Scientist: A phenylalanine stands out in a helix near the end of this target, a large oily ring set between two aspartates. The protein is sporulation protein SsgA from Pseudonocardiaceae, and the candidate partner is an 83-residue minibinder.

The target sequence is: MTSEHATIRAAIQFGLRAHPSGPVRVRAELSYDTRDPFAVVAEFHTGRGSVRWIFARSLLADGLIAGAGLGDLRIGPATDPELVMFELSTPDGGAMLEAPAQQLADFLDRTYDHIPPSEEHEWFDFDHEMSKLA

The starting binder is: MKLAEFVVQIGEITVDLILEREGNRYFIKILMKKGDKSRERELFLPREPGESPSERLKRNYRILDQMAERLRRKAEEEKARQQ

This is the structural model for those sequences.
Amino acid sequence: MTSEHATIRAAIQFGLRAHPSGPVRVRAELSYDTRDPFAVVAEFHTGRGSVRWIFARSLLADGLIAGAGLGDLRIGPATDPELVMFELSTPDGGAMLEAPAQQLADFLDRTYDHIPPSEEHEWFDFDHEMSKLA
Amino acid sequence: MKLAEFVVQIGEITVDLILEREGNRYFIKILMKKGDKSRERELFLPREPGESPSERLKRNYRILDQMAERLRRKAEEEKARQQ
Repeated sequence: MTSEHATIRAAIQFGLRAHPSGPVRVRAELSYDTRDPFAVVAEFHTGRGSVRWIFARSLLADGLIAGAGLGDLRIGPATDPELVMFELSTPDGGAMLEAPAQQLADFLDRTYDHIPPSEEHEWFDFDHEMSKLA
Repeated sequence: MKLAEFVVQIGEITVDLILEREGNRYFIKILMKKGDKSRERELFLPREPGESPSERLKRNYRILDQMAERLRRKAEEEKARQQ
């Protein structure tokens, strides 16, 4: 599969933490495009719109284990060990979202099946791209 | 803003790698030309967790150098085939 591009997607239901009126669910689509092998895109959908976050694949990996931050996004284990916390900072304030750790890990495993972490810089297929100049 | 560039000829194809920064974002642009035909690709290089500004810059240059070395080897292989 080294000569073909792919997009790996996962639809994951997040829960908004600490909401006083009870649980609020937020749908997210995570995607990994082999054309941009260093990055993951998370798109969070609410009834009032959507928000996209683009971050290093390694941030998700580090966050699942011990917590990691990058600018306005932090990812780390939640109090419930089966959940992972996403801390988002926006101009209007912050949000804390929780998601199933196993679903996030499964998504990462699927991306690693296509491009291992140590091979991200090698995945750009020069021969494939040059062949398209015919 | 262009930070670095590597250009090589592989057979009839000219490959141009350009490390660029636009605001707080880094990219490697890959331009390939053969005669009147061309292709352009862009590779986004996000910041890594816990990375200082200088560590980020060094890592992005290292990625460019690794890609340039792959192209240099392809150019050397192509020249050997022509002998």

What kind of evidence do we have?

Colleague: Every structure and every effect on binding is computed, not measured. Each trial is compared with the working design, the best one so far.

Scientist: The first trial is Met67Lys, in the binder's helix. What does the methionine touch, and is binding worse or better with lysine?

Colleague: The starting design has no reliable placement on the target, so none of its residues has assignable contacts. Predicted binding is worse. The variant is also unplaced; a charge may be unwelcome at this hydrophobic position, but that is only an inference.

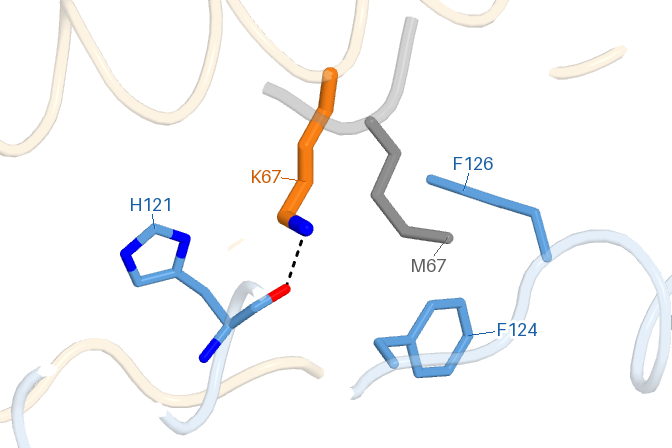
Met67Lys with target His121, Phe124 and Phe126, with the old side chain gray, the new one orange and target residues blue, as in all the close-ups. Dashes in these pictures mark polar contacts in a single prediction; the text goes by what most predictions agree on, which may be fewer bonds.

Scientist: Is Arg47Pro/Glu48Ser, in a binder loop, bad news for binding?

Colleague: No, the prediction is neutral. Removing two charges and adding a rigid proline leaves the placement uncertain, and neither substitution is kept.

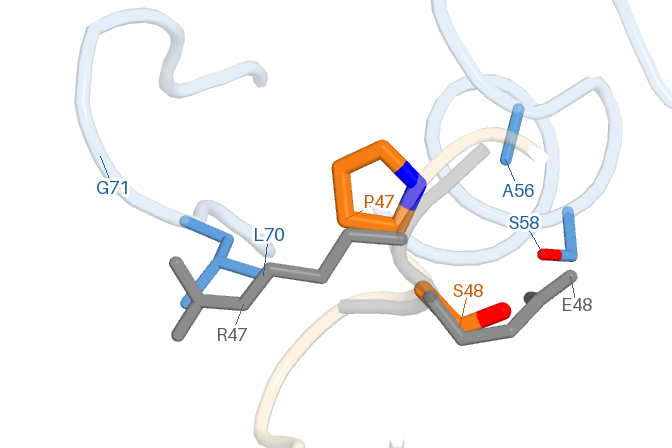
Arg47Pro/Glu48Ser with target Ala56, Ser58, Leu70 and Gly71.

Scientist: If Met67Ile, back in the helix, were the only difference, would binding remain the same?

Colleague: No, it is predicted to decrease, again without a settled pose. Isoleucine is hydrophobic, so charge cannot explain both losses here. Methionine's combination of flexibility and nonpolar character may matter.

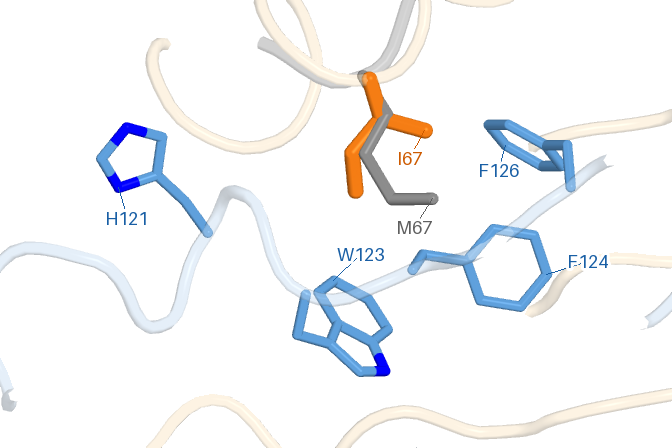
Met67Ile with target His121, Trp123, Phe124 and Phe126.

Scientist: Would you expect Leu17Trp/Arg41Glu, in the second and fourth strands, to help the binder engage?

Colleague: No, it is expected to hinder engagement. One substitution adds bulk and the other reverses a charge, and without dependable contacts I cannot blame either individually.

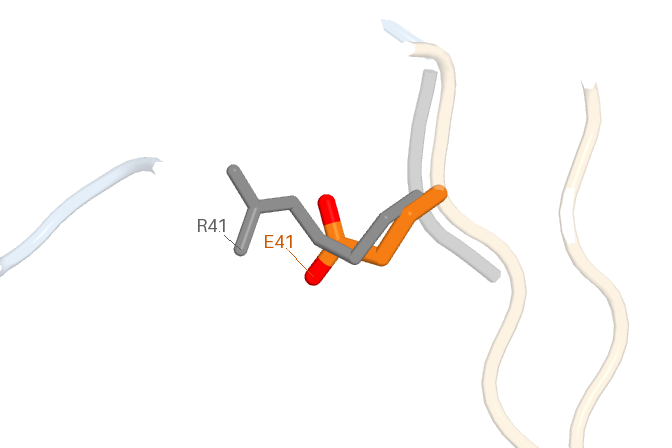
Arg41Glu, with the old binder laid onto the new pose and no target residue near enough to draw.

Scientist: Is Met32Arg, in the third strand, predicted to strengthen or weaken binding?

Colleague: To weaken it. The pose stays unresolved, though a plausible inference is that this position prefers a nonpolar side chain to a positive one.

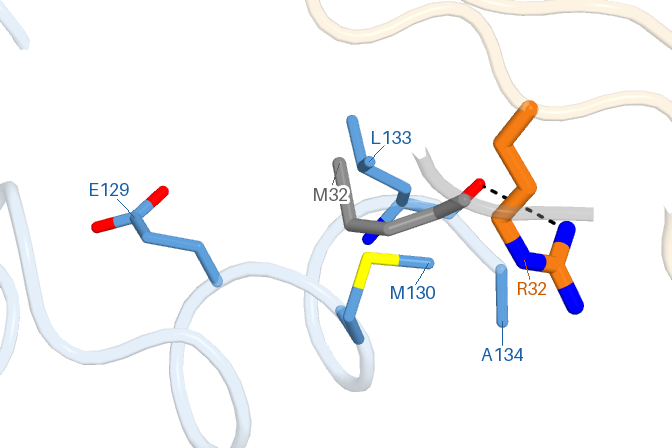
Met32Arg with target Glu129, Met130, Leu133 and Ala134.

Scientist: Is binding worse or better with Lys33Leu, next along that strand?

Colleague: Neither; the prediction is about unchanged. Exchanging this charge for a hydrophobic group gives no clear placement, and the lysine stays.

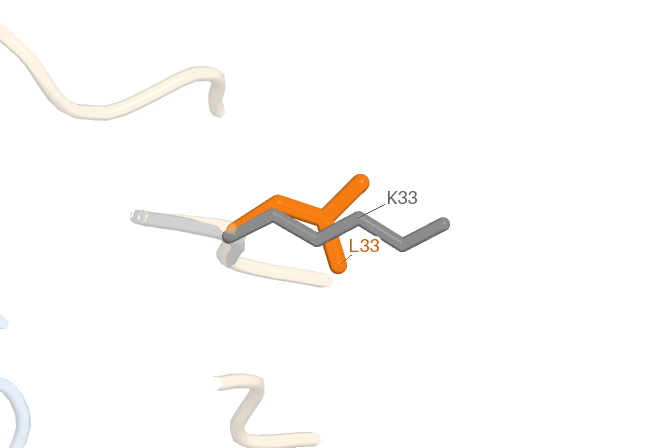
Lys33Leu, with the old binder laid onto the new pose and no target residue near enough to draw.

Scientist: Is Leu43Met, in the fourth strand, bad news?

Colleague: No, it is neutral in the prediction and is not kept. The side chains are similar in size and oiliness, and there is still no trustworthy interface to inspect.

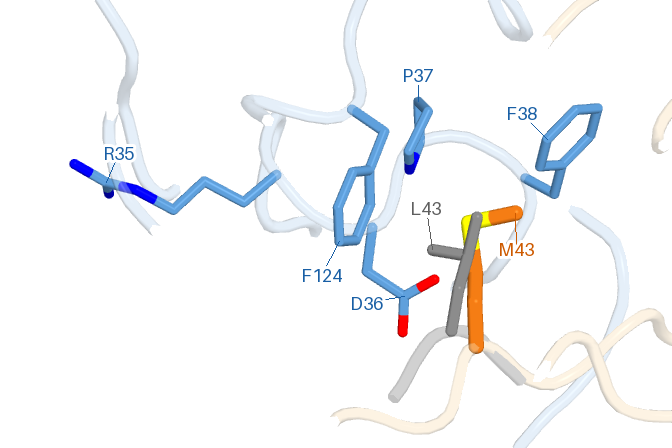
Leu43Met with target Asp36, Pro37, Phe38 and Phe124.

Scientist: With Ile10Val/Lys33Arg, in the first and third strands, would binding remain the same?

Colleague: Yes, computed binding is about the same. Both substitutions are conservative and the pose remains uncertain, so the starting sequence is still the working design.

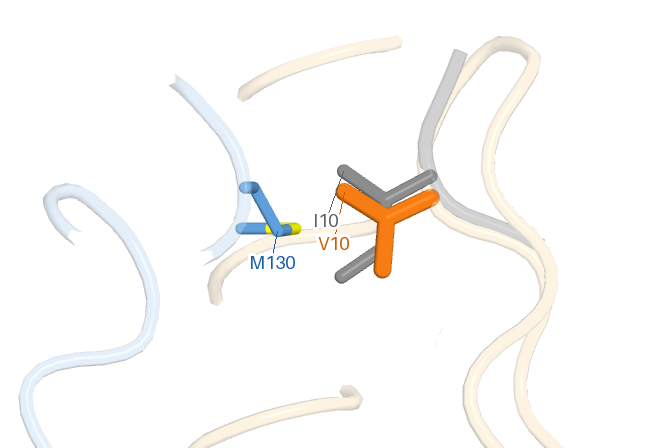
Ile10Val with target Met130.

Scientist: Would you expect Arg25Tyr, in the third strand, to help?

Colleague: Yes, the predicted gain is large, and this becomes the working design. The binder now has a defined pose, with its Tyr25 hydrogen bonding to the backbone of target Gly69. That target loop, Ala68, Gly69 and Leu70, is uncharged and may suit a neutral neighbor better than arginine. The gain need not come from the hydrogen bond itself.

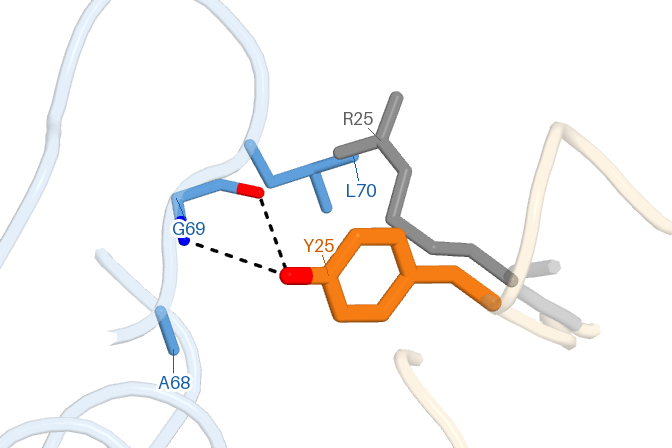
Arg25Tyr with target Ala68, Gly69 and Leu70, the old binder laid onto the new pose.

Scientist: Take Tyr25Ser/Lys33Trp. What do the old residues touch, and is the pair predicted to strengthen or weaken binding?

Colleague: Binder Tyr25 has that backbone bond, and Lys33 only grazes target Leu133. Predicted binding stays about the same, so the pair is not kept. Serine makes no lasting contact, tryptophan also just grazes Leu133, and binder Lys37 stops packing against that leucine. This suggests that losing arginine matters more than gaining tyrosine, although the second substitution clouds the comparison.

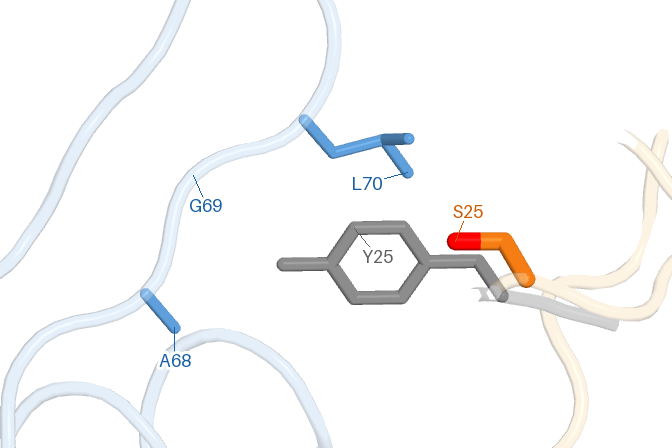
Tyr25Ser with target Ala68, Gly69 and Leu70.

Scientist: What does binder Arg41 do, and is binding worse or better with Arg41Lys?

Colleague: It forms salt bridges with target Asp36 and Glu129 and lies against the latter. Predicted binding is essentially unchanged. Lysine keeps these contacts and adds packing with target Phe124, so either positive side chain seems to suit the acidic pair. Arginine stays.

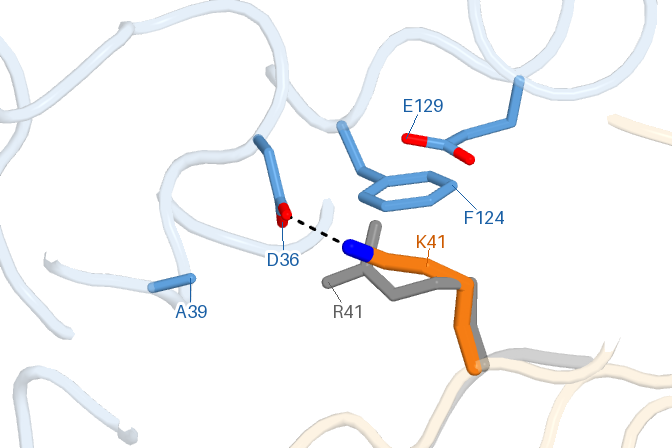
Arg41Lys with target Asp36, Ala39, Phe124 and Glu129.

Scientist: Where does Phe44Gln/Leu64Phe act, and is it bad news for binding?

Colleague: Binder Phe44, in the fourth strand, rests on target Ala56 and Leu70, while Leu64, in the binder's helix, has no consistent target contact. It is good news: predicted binding rises greatly, and both substitutions join Arg25Tyr in the working design.

Gln44 still packs against target Ala56 and hydrogen bonds to Ser58, while binder Lys37 loses a bond to the backbone of target Ala134. An amide may suit the serine's hydroxyl better than a ring does. Phe64 has no consistent target contact either, but could alter the binder's internal packing, so neither substitution gets sole credit.

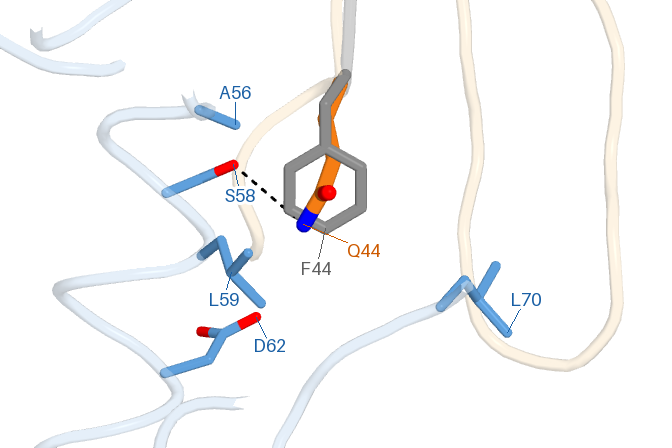
Phe44Gln with target Ala56, Ser58, Leu59, Asp62 and Leu70.

Scientist: If Arg41Lys were the only difference from this new working design, would binding remain the same?

Colleague: The arginine still bridges target Asp36 and Glu129, and yes, modelled binding stays about level. Lysine keeps both bridges and reaches target Phe124, but sits near the like charge of target Lys132, and binder Gln44 loses its bond to target Ser58. These changes may offset one another, and arginine is retained.

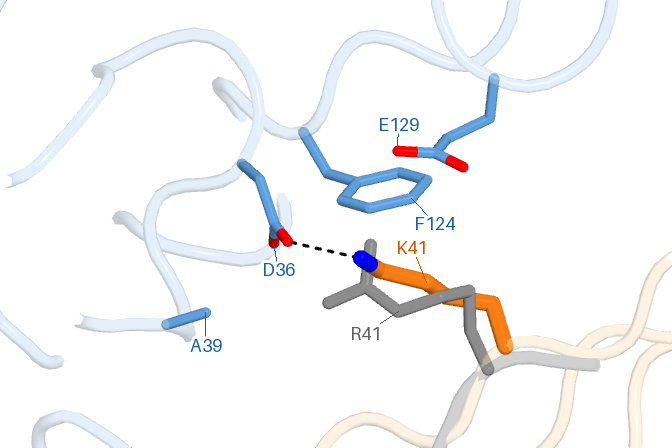
Arg41Lys with target Asp36, Ala39, Phe124 and Glu129.

Scientist: Would you expect Tyr25Phe/Arg41Tyr to help the binder engage?

Colleague: Binder Tyr25 now touches target Leu70 as well as bonding to Gly69, and Arg41 has its salt bridges. No, the pair is expected to hinder engagement severely. Phe25 keeps the Leu70 contact but has no hydroxyl for the bond. Tyr41 packs against target Phe124 and Glu129 and hydrogen bonds to Glu129, but forms no salt bridges.

Elsewhere, binder Glu22 leaves target Leu70 and binder Arg47 loses its salt bridge to target Asp62. Binder Met32, Lys34 and Lys37 gain contacts with target Phe126, Leu133 and Ala134, respectively. Losing the positive charge is the likelier cause, since lysine at 41 and serine at 25 appear tolerated, but this trial does not isolate it.

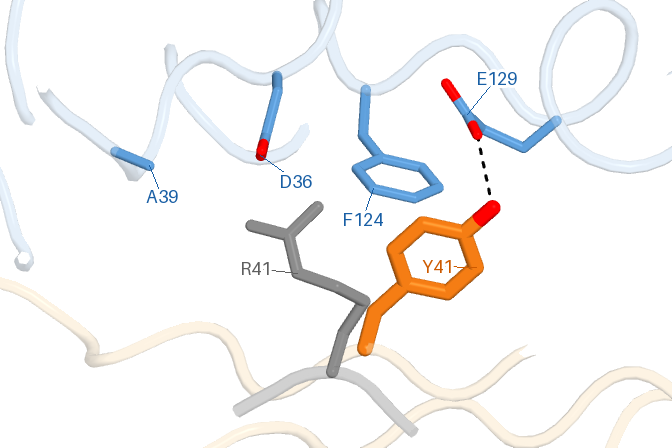
Arg41Tyr with target Asp36, Ala39, Phe124 and Glu129.

Scientist: What does Arg70 in the binder's helix touch, and is Arg70Gln predicted to strengthen or weaken binding?

Colleague: It hydrogen bonds to the backbones of target His121 and Phe124 and lies against Phe126, the ring you first pointed out. The substitution is predicted to weaken binding. Glutamine keeps the His121 bond and Phe126 packing but loses the Phe124 bond. Binder Glu22 also loses its contact with target Leu70, and binder Tyr25 its bond to target Gly69. Arginine's length and multiple donors probably let it span backbone groups that glutamine cannot.

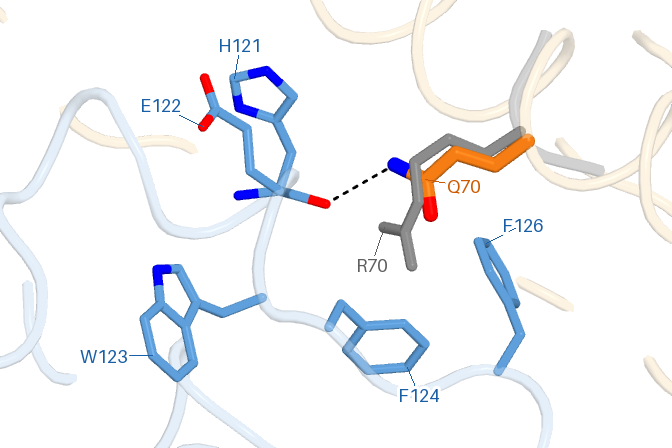
Arg70Gln with target His121, Glu122, Trp123, Phe124 and Phe126.

Scientist: Which contacts does Ile13Lys/Leu71Lys involve, and is binding worse or better?

Colleague: Binder Ile13, in the second strand, sits against target Met130 and Leu133, and Leu71, in the binder's helix, against target Phe126. Predicted binding is far worse, and the binder no longer has a reliable pose. Putting charges against this hydrophobic patch is probably costly because they must shed water, though the two effects cannot be separated.

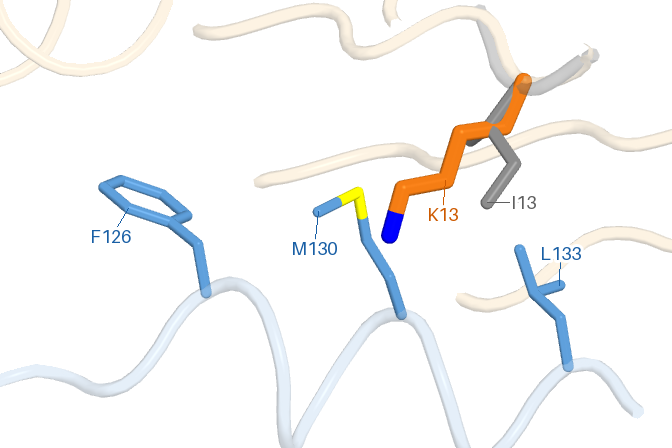
Ile13Lys with target Phe126, Met130 and Leu133, the variant laid onto the earlier design's pose.

Scientist: What does binder Met32 touch now, and is Met32Lys bad news?

Colleague: It packs against target Glu129 and Met130. Yes, predicted binding suffers badly. Lysine scarcely reaches Met130 and the binder shifts, parting its Ile13 from target Met130, its Lys37 from target Leu133, and its Arg39 from the like charge of target Lys132. Together with Met32Arg, this suggests that nonpolar packing matters more here than offering a positive charge to Glu129.

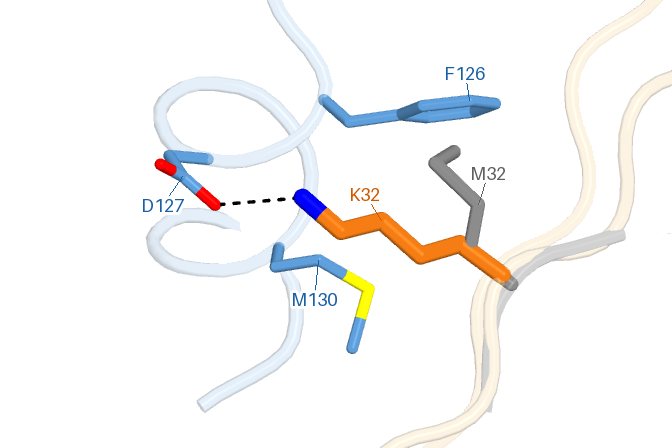
Met32Lys with target Phe126, Asp127 and Met130, the old binder laid onto the new pose.

Scientist: With Ile13Val/Leu45Phe as the only difference, would binding remain the same?

Colleague: Binder Ile13 has its contacts with target Met130 and Leu133, and Leu45, in a binder loop, rests on target Phe38. No, binding is predicted to fall sharply. The placement becomes uncertain, so no new contacts explain it. Both substitutions stay hydrophobic, which points to size or shape: valine may be too short, phenylalanine too bulky, or both.

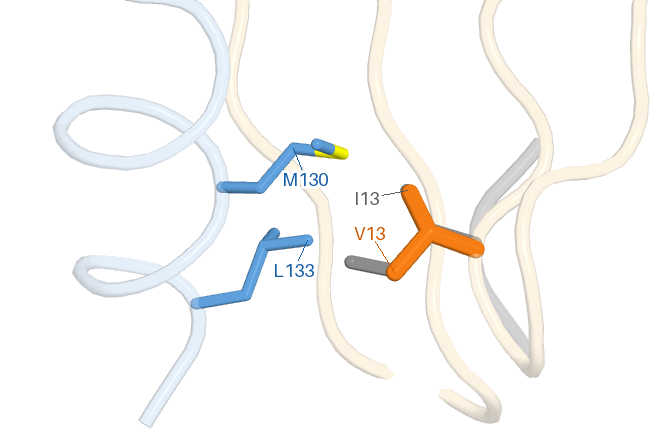
Ile13Val with target Met130 and Leu133.

Scientist: Which design comes out best overall?

Colleague: The one carrying Arg25Tyr/Phe44Gln/Leu64Phe. It is predicted to bind far better than the start, and its interface is modelled with confidence.

Its sequence is: MKLAEFVVQIGEITVDLILEREGNYYFIKILMKKGDKSRERELQLPREPGESPSERLKRNYRIFDQMAERLRRKAEEEKARQQ

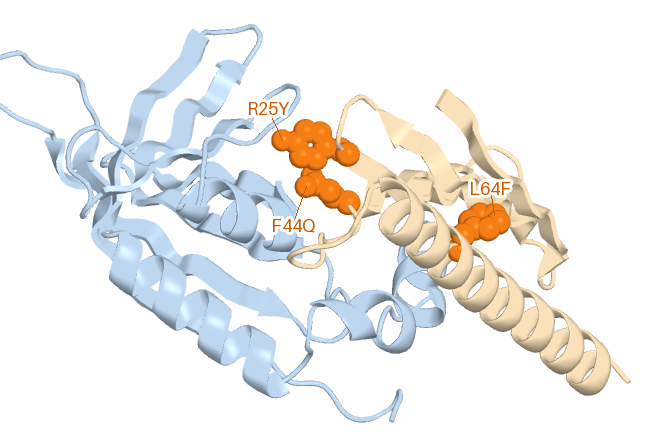
The whole final complex, with the target pale blue, the binder pale orange and the side chains that differ from the start as orange spheres.

Scientist: So what does this target want from a binder?

Colleague: The predictions favor well-fitted hydrophobic cover for target Phe124, Phe126, Met130 and Leu133, supplied by binder Ile10, Ile13, Ile30, Met32, Met67 and Leu71, with binder Leu43 and Leu45 against target Phe38. Around that, they favor arginine or lysine at binder position 41 for target Asp36 and Glu129, and arginine at binder position 70 for the backbone of target His121 and Phe124. They also favor a neutral residue such as tyrosine at binder position 25, and binder Gln44, facing target Ser58, together with binder Phe64.

On the binder, they argue against arginine at 25, positive charges at 32, lysine or isoleucine at 67, and glutamine at 70. Paired substitutions also warn, less specifically, against lysines at 13 and 71, losing the positive charge at 41, and resizing the side chains at 13 and 45.